Interviewer: How does a small helical binder grip a sheet where aromatic rings lie among charged side chains? That is the problem on this single-stranded DNA-binding protein from Rothia.

The target sequence: MGNLADDPVLRYGPDGKAWVSGRIIENKKDRYDPITKTWVKNENKLVLSYKLSGALAEHFAQSAKKGQRWVITGDLVTREFEKDGVRRSMTEIIGTDAAASVMFGTTSFTRASSGHH

The starting binder: SDYEKLQEVLDKISEVFIETPEEDRKEAIKKILREALKEIPDDDLYETLFMDFGDMVLEIFEEVEEELQ

Designer: It has to cover nonpolar surface while leaving polar groups with water or a partner. Every structure and effect I describe is a computational prediction about the interface, and none is measured.

Interviewer: Take binder edits Asp52Ile, ending helix 3, and Phe53Met, in the following loop. Both original residues touch target Trp19, and the aspartate hydrogen-bonds to target Ser21.

Designer: Predicted affinity decreases, so the starting design stays. The variant has no reliable placement, but isoleucine cannot make that side-chain hydrogen bond, which may contribute.

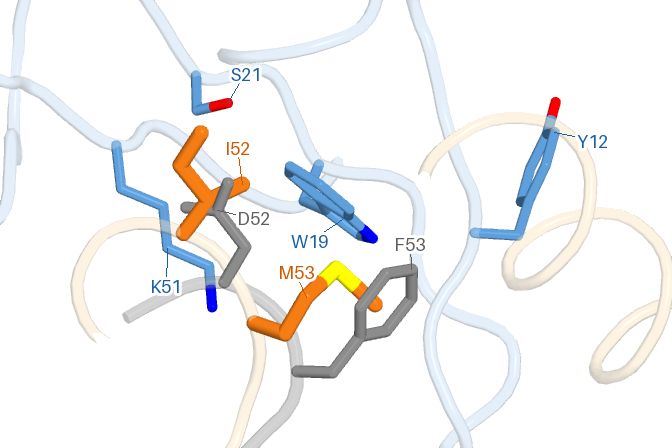
Asp52Ile and Phe53Met near target Trp19 and Ser21, with old side chains gray, new ones orange and target residues blue. Each close-up shows one of several predicted models, with close polar atoms joined by dashes; only those that persist from model to model count as bonds in the text.

Interviewer: What about Asp52Ile with Glu47Arg? In helix 3, Glu47 lies against target Phe81 and Met90 and forms a salt bridge with target Arg88.

Designer: The predicted effect is strongly negative, and the binding position is uncertain. Beyond removing the hydrogen bond, the pair probably turns attraction to Arg88 into repulsion.

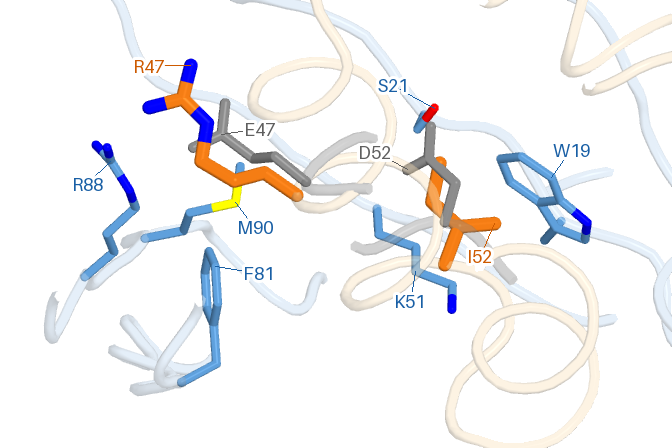
Asp52Ile and Glu47Arg with target Trp19, Ser21, Phe81 and Arg88.

Interviewer: And Asp52Asn with Ile18Lys, where the helix 1 isoleucine rests on target Tyr12?

Designer: Predicted affinity increases, and both edits carry forward. Lysine still touches Tyr12, and asparagine keeps target Trp19 and Ser21. A neutral amide may be easier to bury than a carboxylate, though either edit could be responsible.

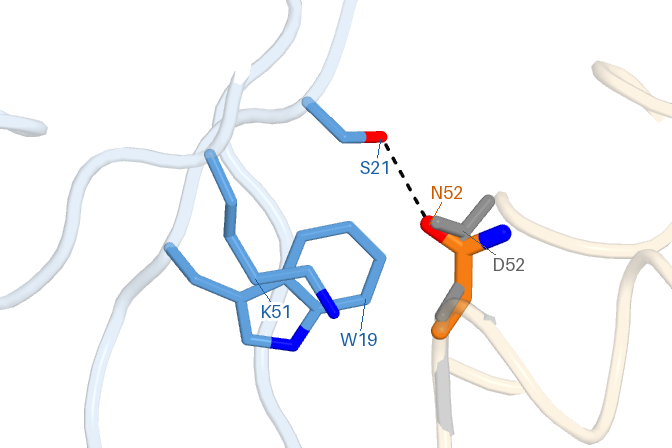
Asp52Asn beside target Trp19, Ser21 and Lys51.

Interviewer: Next are Glu47Asp and Phe53Tyr. The glutamate now touches target Phe81 and Met90, and the phenylalanine target Gly13 and Trp19.

Designer: The predicted effect is negative. Aspartate pairs with target Arg88 but loses Met90, while tyrosine keeps only Trp19. The salt bridge seems not to repay the lost packing.

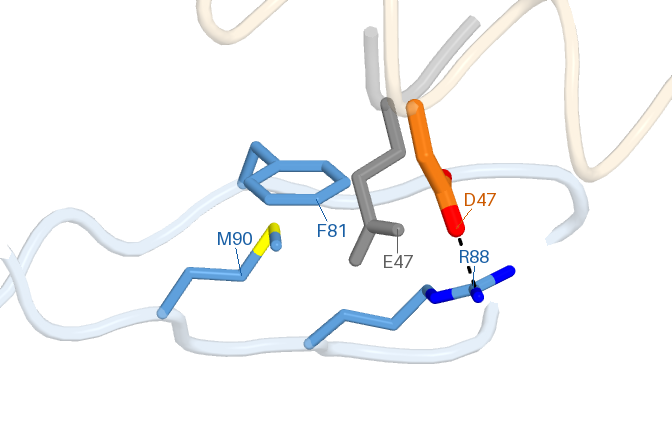
Glu47Asp among target Phe81, Arg88 and Met90.

Interviewer: How about Lys18Phe with Phe50Asp? The lysine touches target Tyr12. Phe50, in helix 3, covers target Arg79 and Phe81, with its backbone hydrogen-bonded to that arginine.

Designer: Predicted affinity decreases sharply, and no dependable arrangement emerges. I suspect the cost of putting a charge where a ring was packed.

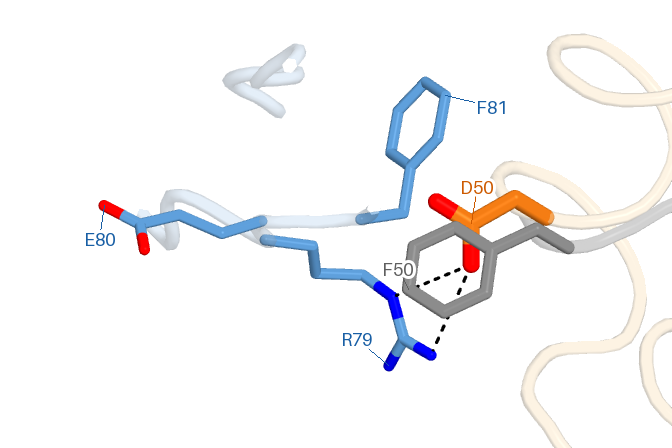
Phe50Asp against target Arg79, Glu80 and Phe81.

Interviewer: Consider Phe17Met and Tyr46Leu. In helix 1, Phe17 spans target Tyr12, Gly13 and Pro14; in helix 3, Tyr46 meets target Phe81 and Lys83.

Designer: This pair has a negative predicted effect. Both replacements keep those partners, although binder Met51 stops packing against target Arg79. Flat rings may fit these surfaces better.

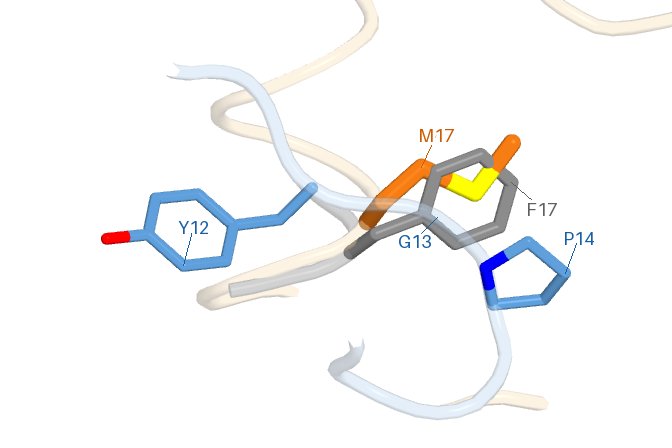
Phe17Met over target Tyr12, Gly13 and Pro14.

Interviewer: What if Lys18Phe, beside target Tyr12, comes with Glu47Val, beside target Phe81 and Met90?

Designer: Predicted affinity decreases. The new side chains touch the same residues, so the contacts don't explain it.

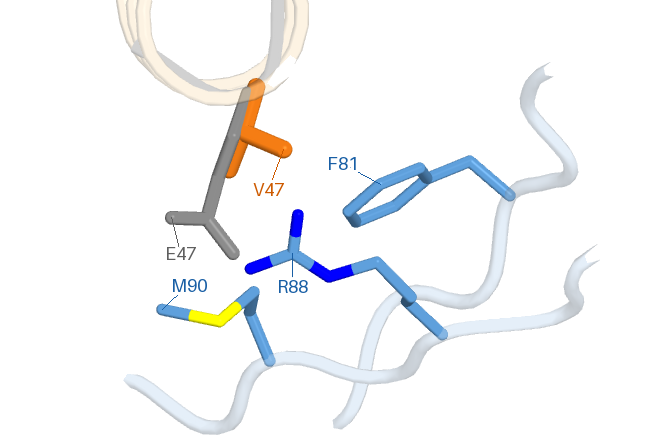
Glu47Val near target Phe81, Arg88 and Met90.

Interviewer: And Asp11Ser with Glu23Gly? Asp11, in helix 1, forms a salt bridge with target Arg11, while Glu23, in helix 2, has no lasting target contact.

Designer: The predicted effect is positive, making this the best design so far. Serine hydrogen-bonds to Arg11, so a neutral partner apparently suffices, but I can't separate the two edits.

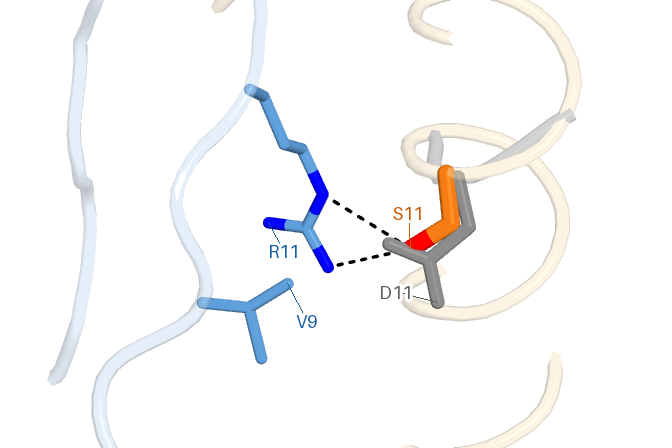
Asp11Ser with target Val9 and Arg11.

Interviewer: What does Asp2Asn do alone? That aspartate sits early in helix 1 without a regular target partner.

Designer: Predicted affinity is essentially unchanged, and the edit is not kept. Asparagine finds no partner either, which probably explains it.

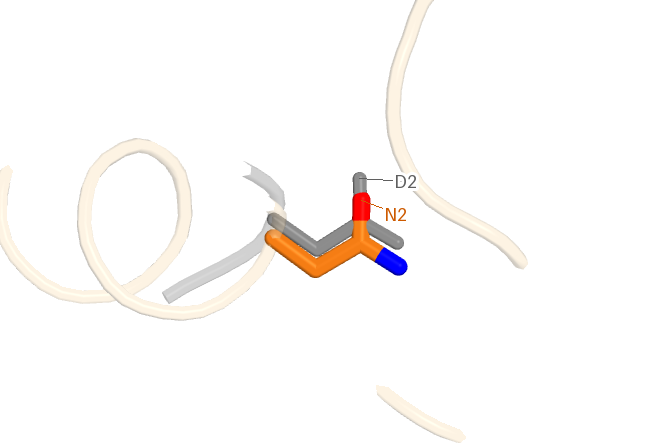
Asp2Asn, with no target residue close enough to draw.

Interviewer: Take Ser14Ile and Phe17Ala, both in helix 1. The serine touches target Arg11 and hydrogen-bonds to the backbone of target Tyr12; the ring currently covers target Gly13 and Pro14.

Designer: There is a large decrease in predicted affinity. The binder cannot be placed with confidence, plausibly because a hydrogen-bonding group and a broad packing surface vanish together.

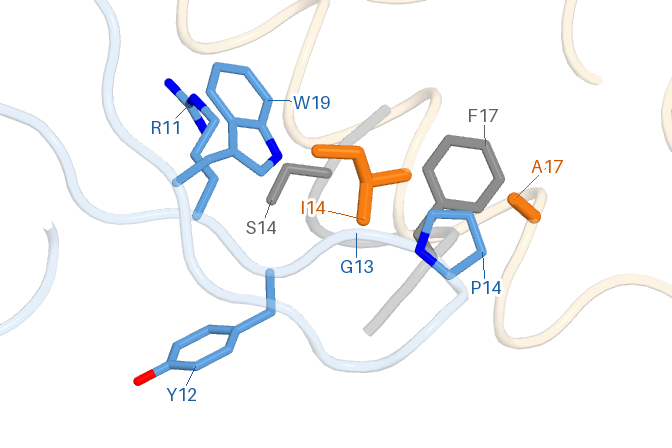
Ser14Ile and Phe17Ala along target Arg11, Tyr12, Gly13 and Pro14.

Interviewer: And Leu6Gly, at a helix 1 position with no persistent target contact?

Designer: Predicted affinity increases, so it is retained. Glycine makes no steady contact either, but salt bridges appear from binder Asp42 to target Lys83 and from binder Asp44 to target Arg88. The benefit looks indirect, perhaps a shift in how the helices sit, since glycine usually destabilizes a helix.

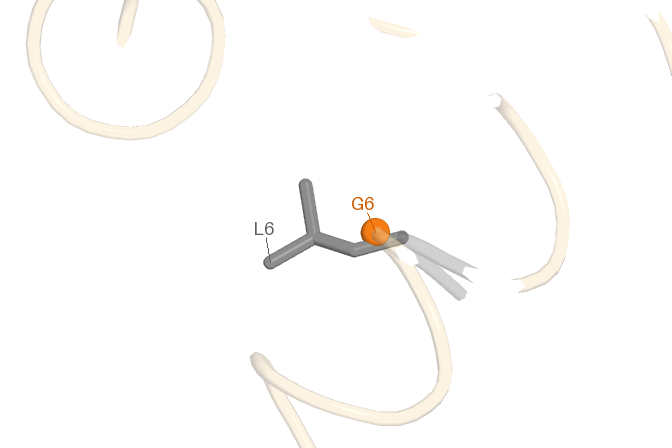
Leu6Gly, with no target residue within drawing range.

Interviewer: What about Asn52Gln with Met56Gly? The asparagine engages target Trp19 and Ser21, and the helix 4 methionine leans on target Pro14.

Designer: The predicted effect is negative. Glutamine keeps both partners and gains a backbone hydrogen bond to target Lys51, while binder Met51 loses its own. Glycine gives up Pro14. Either the rearrangement or the lost packing could account for it.

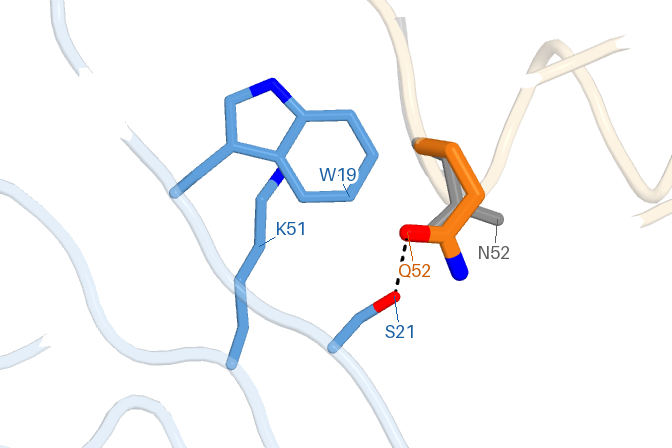
Asn52Gln near target Trp19, Ser21 and Lys51.

Interviewer: Now Phe50Leu and Phe61Tyr. Phe50 touches target Arg79, Glu80, Phe81 and Met90, whereas Phe61, in helix 4, only grazes target Lys83.

Designer: Predicted affinity decreases greatly. Leucine keeps the backbone hydrogen bond to Arg79 but packs only against Phe81 and Met90, and binder Met51 loses hold of Arg79. Tyrosine stays marginal, so the missing ring at 50 is the likelier cause.

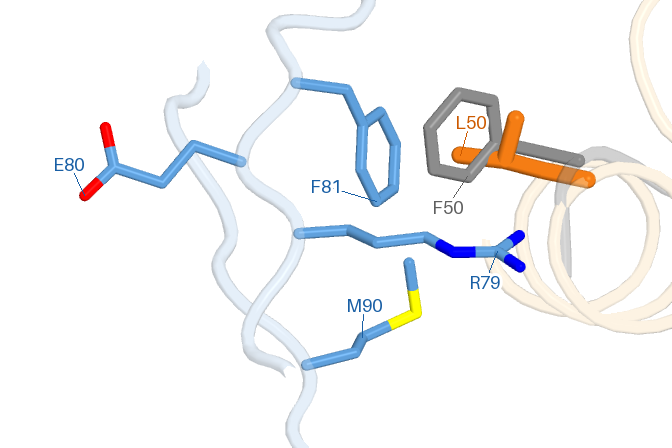
Phe50Leu with target Arg79, Glu80, Phe81 and Met90.

Interviewer: How do Tyr3Phe and Phe17Val fare in helix 1? The tyrosine meets target Arg23, and the phenylalanine target Tyr12, Gly13 and Pro14.

Designer: Their predicted effect is strongly negative. Phe3 keeps Arg23 and adds target Asp6, while Val17 loses Tyr12. Valine's short reach may matter, though the missing hydroxyl at 3 could too.

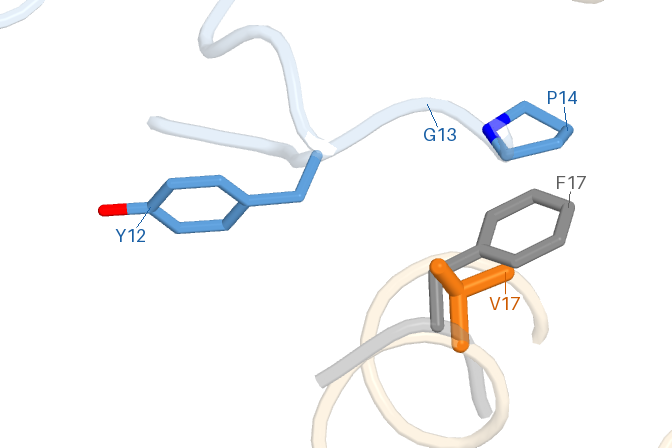
Phe17Val beside target Tyr12, Gly13 and Pro14.

Interviewer: And Leu10Tyr with Asn52Leu? Leu10, in helix 1, lies against target Arg11, and Asn52 still meets target Trp19 and Ser21.

Designer: Predicted affinity decreases steeply, with no trustworthy bound geometry. Leucine cannot supply the side-chain bond to Ser21, and tyrosine might crowd its neighbors.

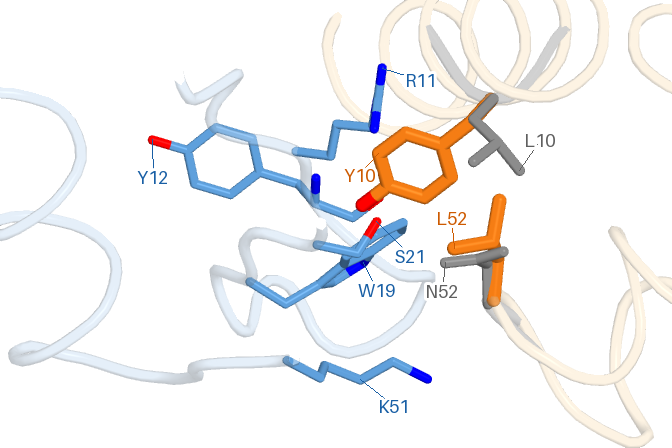
Asn52Leu and Leu10Tyr, overlaid on the earlier design's pose, near target Arg11, Trp19 and Ser21.

Interviewer: Suppose we have Ser14Ala and Phe53Ala. The serine engages target Arg11 and Tyr12, and the ring touches target Trp19.

Designer: The predicted effect is negative. Ala14 keeps Arg11 without the hydrogen bond, Ala53 has no stable contact, and binder Phe17 and Lys18 both leave Tyr12. The serine's bond may help position helix 1.

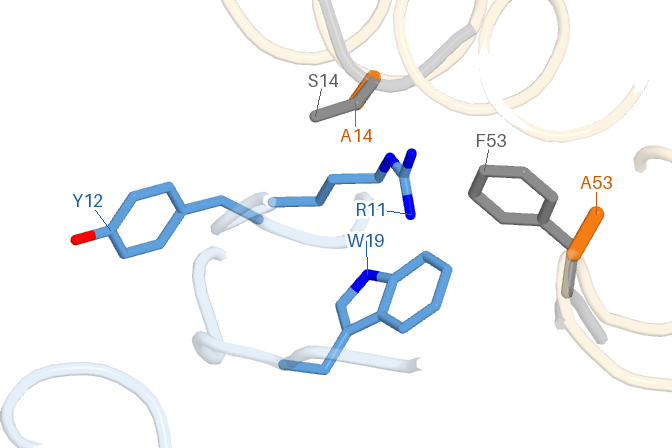
Ser14Ala and Phe53Ala with target Arg11, Tyr12 and Trp19.

Interviewer: What about Glu47Asn alone? Here the glutamate touches target Phe81 and Met90 and pairs with target Arg88.

Designer: That brings a large decrease in predicted affinity. Asparagine retains only Phe81, and binder Phe50 and Met51 lose contacts too. Glutamate probably supplies both reach and charge, a combination that aspartate, valine and arginine also fail to match.

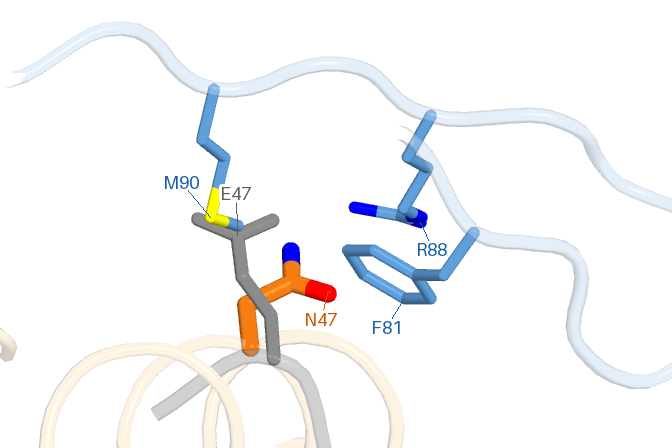
Glu47Asn beside target Phe81, Arg88 and Met90.

Interviewer: And Glu8Ala with Phe53Val? Glu8, in helix 1, has no consistent target partner, while Phe53 rests on target Trp19.

Designer: The predicted effect is positive, and both are kept. Alanine gains no partner and valine just brushes Trp19, but binder Arg25, in helix 2, now hydrogen-bonds to the backbone of target Pro14. A smaller loop residue may let the binder resettle, or alanine may steady its helix.

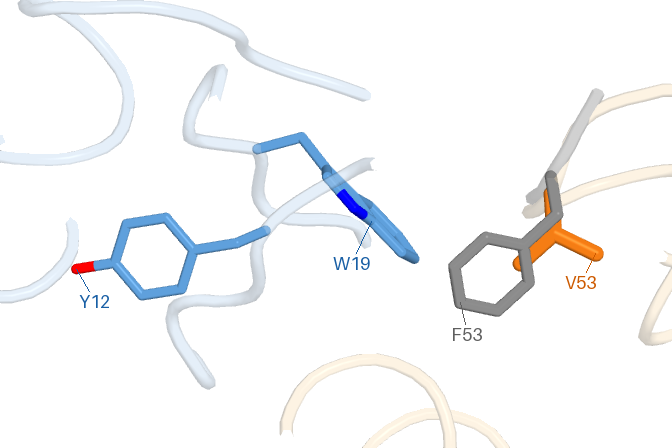
Phe53Val near target Tyr12 and Trp19.

Interviewer: Which design is best overall?

Designer: That one, carrying Leu6Gly, Glu8Ala, Asp11Ser, Ile18Lys, Glu23Gly, Asp52Asn and Phe53Val. Its interface is confidently modelled, and its predicted affinity is far above the starting binder's.

Its sequence: SDYEKGQAVLSKISEVFKETPEGDRKEAIKKILREALKEIPDDDLYETLFMNVGDMVLEIFEEVEEELQ

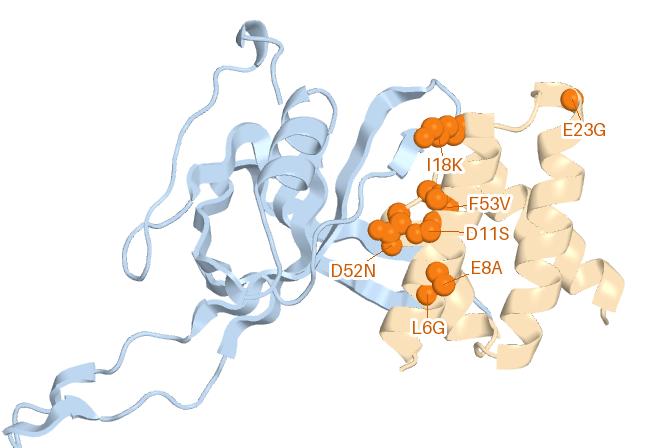
The whole final complex, with the target pale blue, the binder pale orange and changed side chains as orange spheres.

Interviewer: So what does this target want from a binder?

Designer: The predictions favor packing combined with well-placed polar groups. The clearest case is binder Glu47, long enough to lie across target Phe81 and Met90 and charged to meet target Arg88.

Paired edits suggest the rest. On the binder, aromatic Phe50 and Tyr46 suit the surface around target Phe81, and Phe17 suits target Tyr12 through Pro14. Small, polar Ser14 reaches the target backbone, while neutral Ser11 and Asn52 hydrogen-bond to target Arg11 and Ser21 respectively. Binder position 53 appears not to need a ring.

The predictions disfavor shortening Glu47 or reversing its charge, removing the rings at 17 and 50, and putting nonpolar side chains at 14 or 52.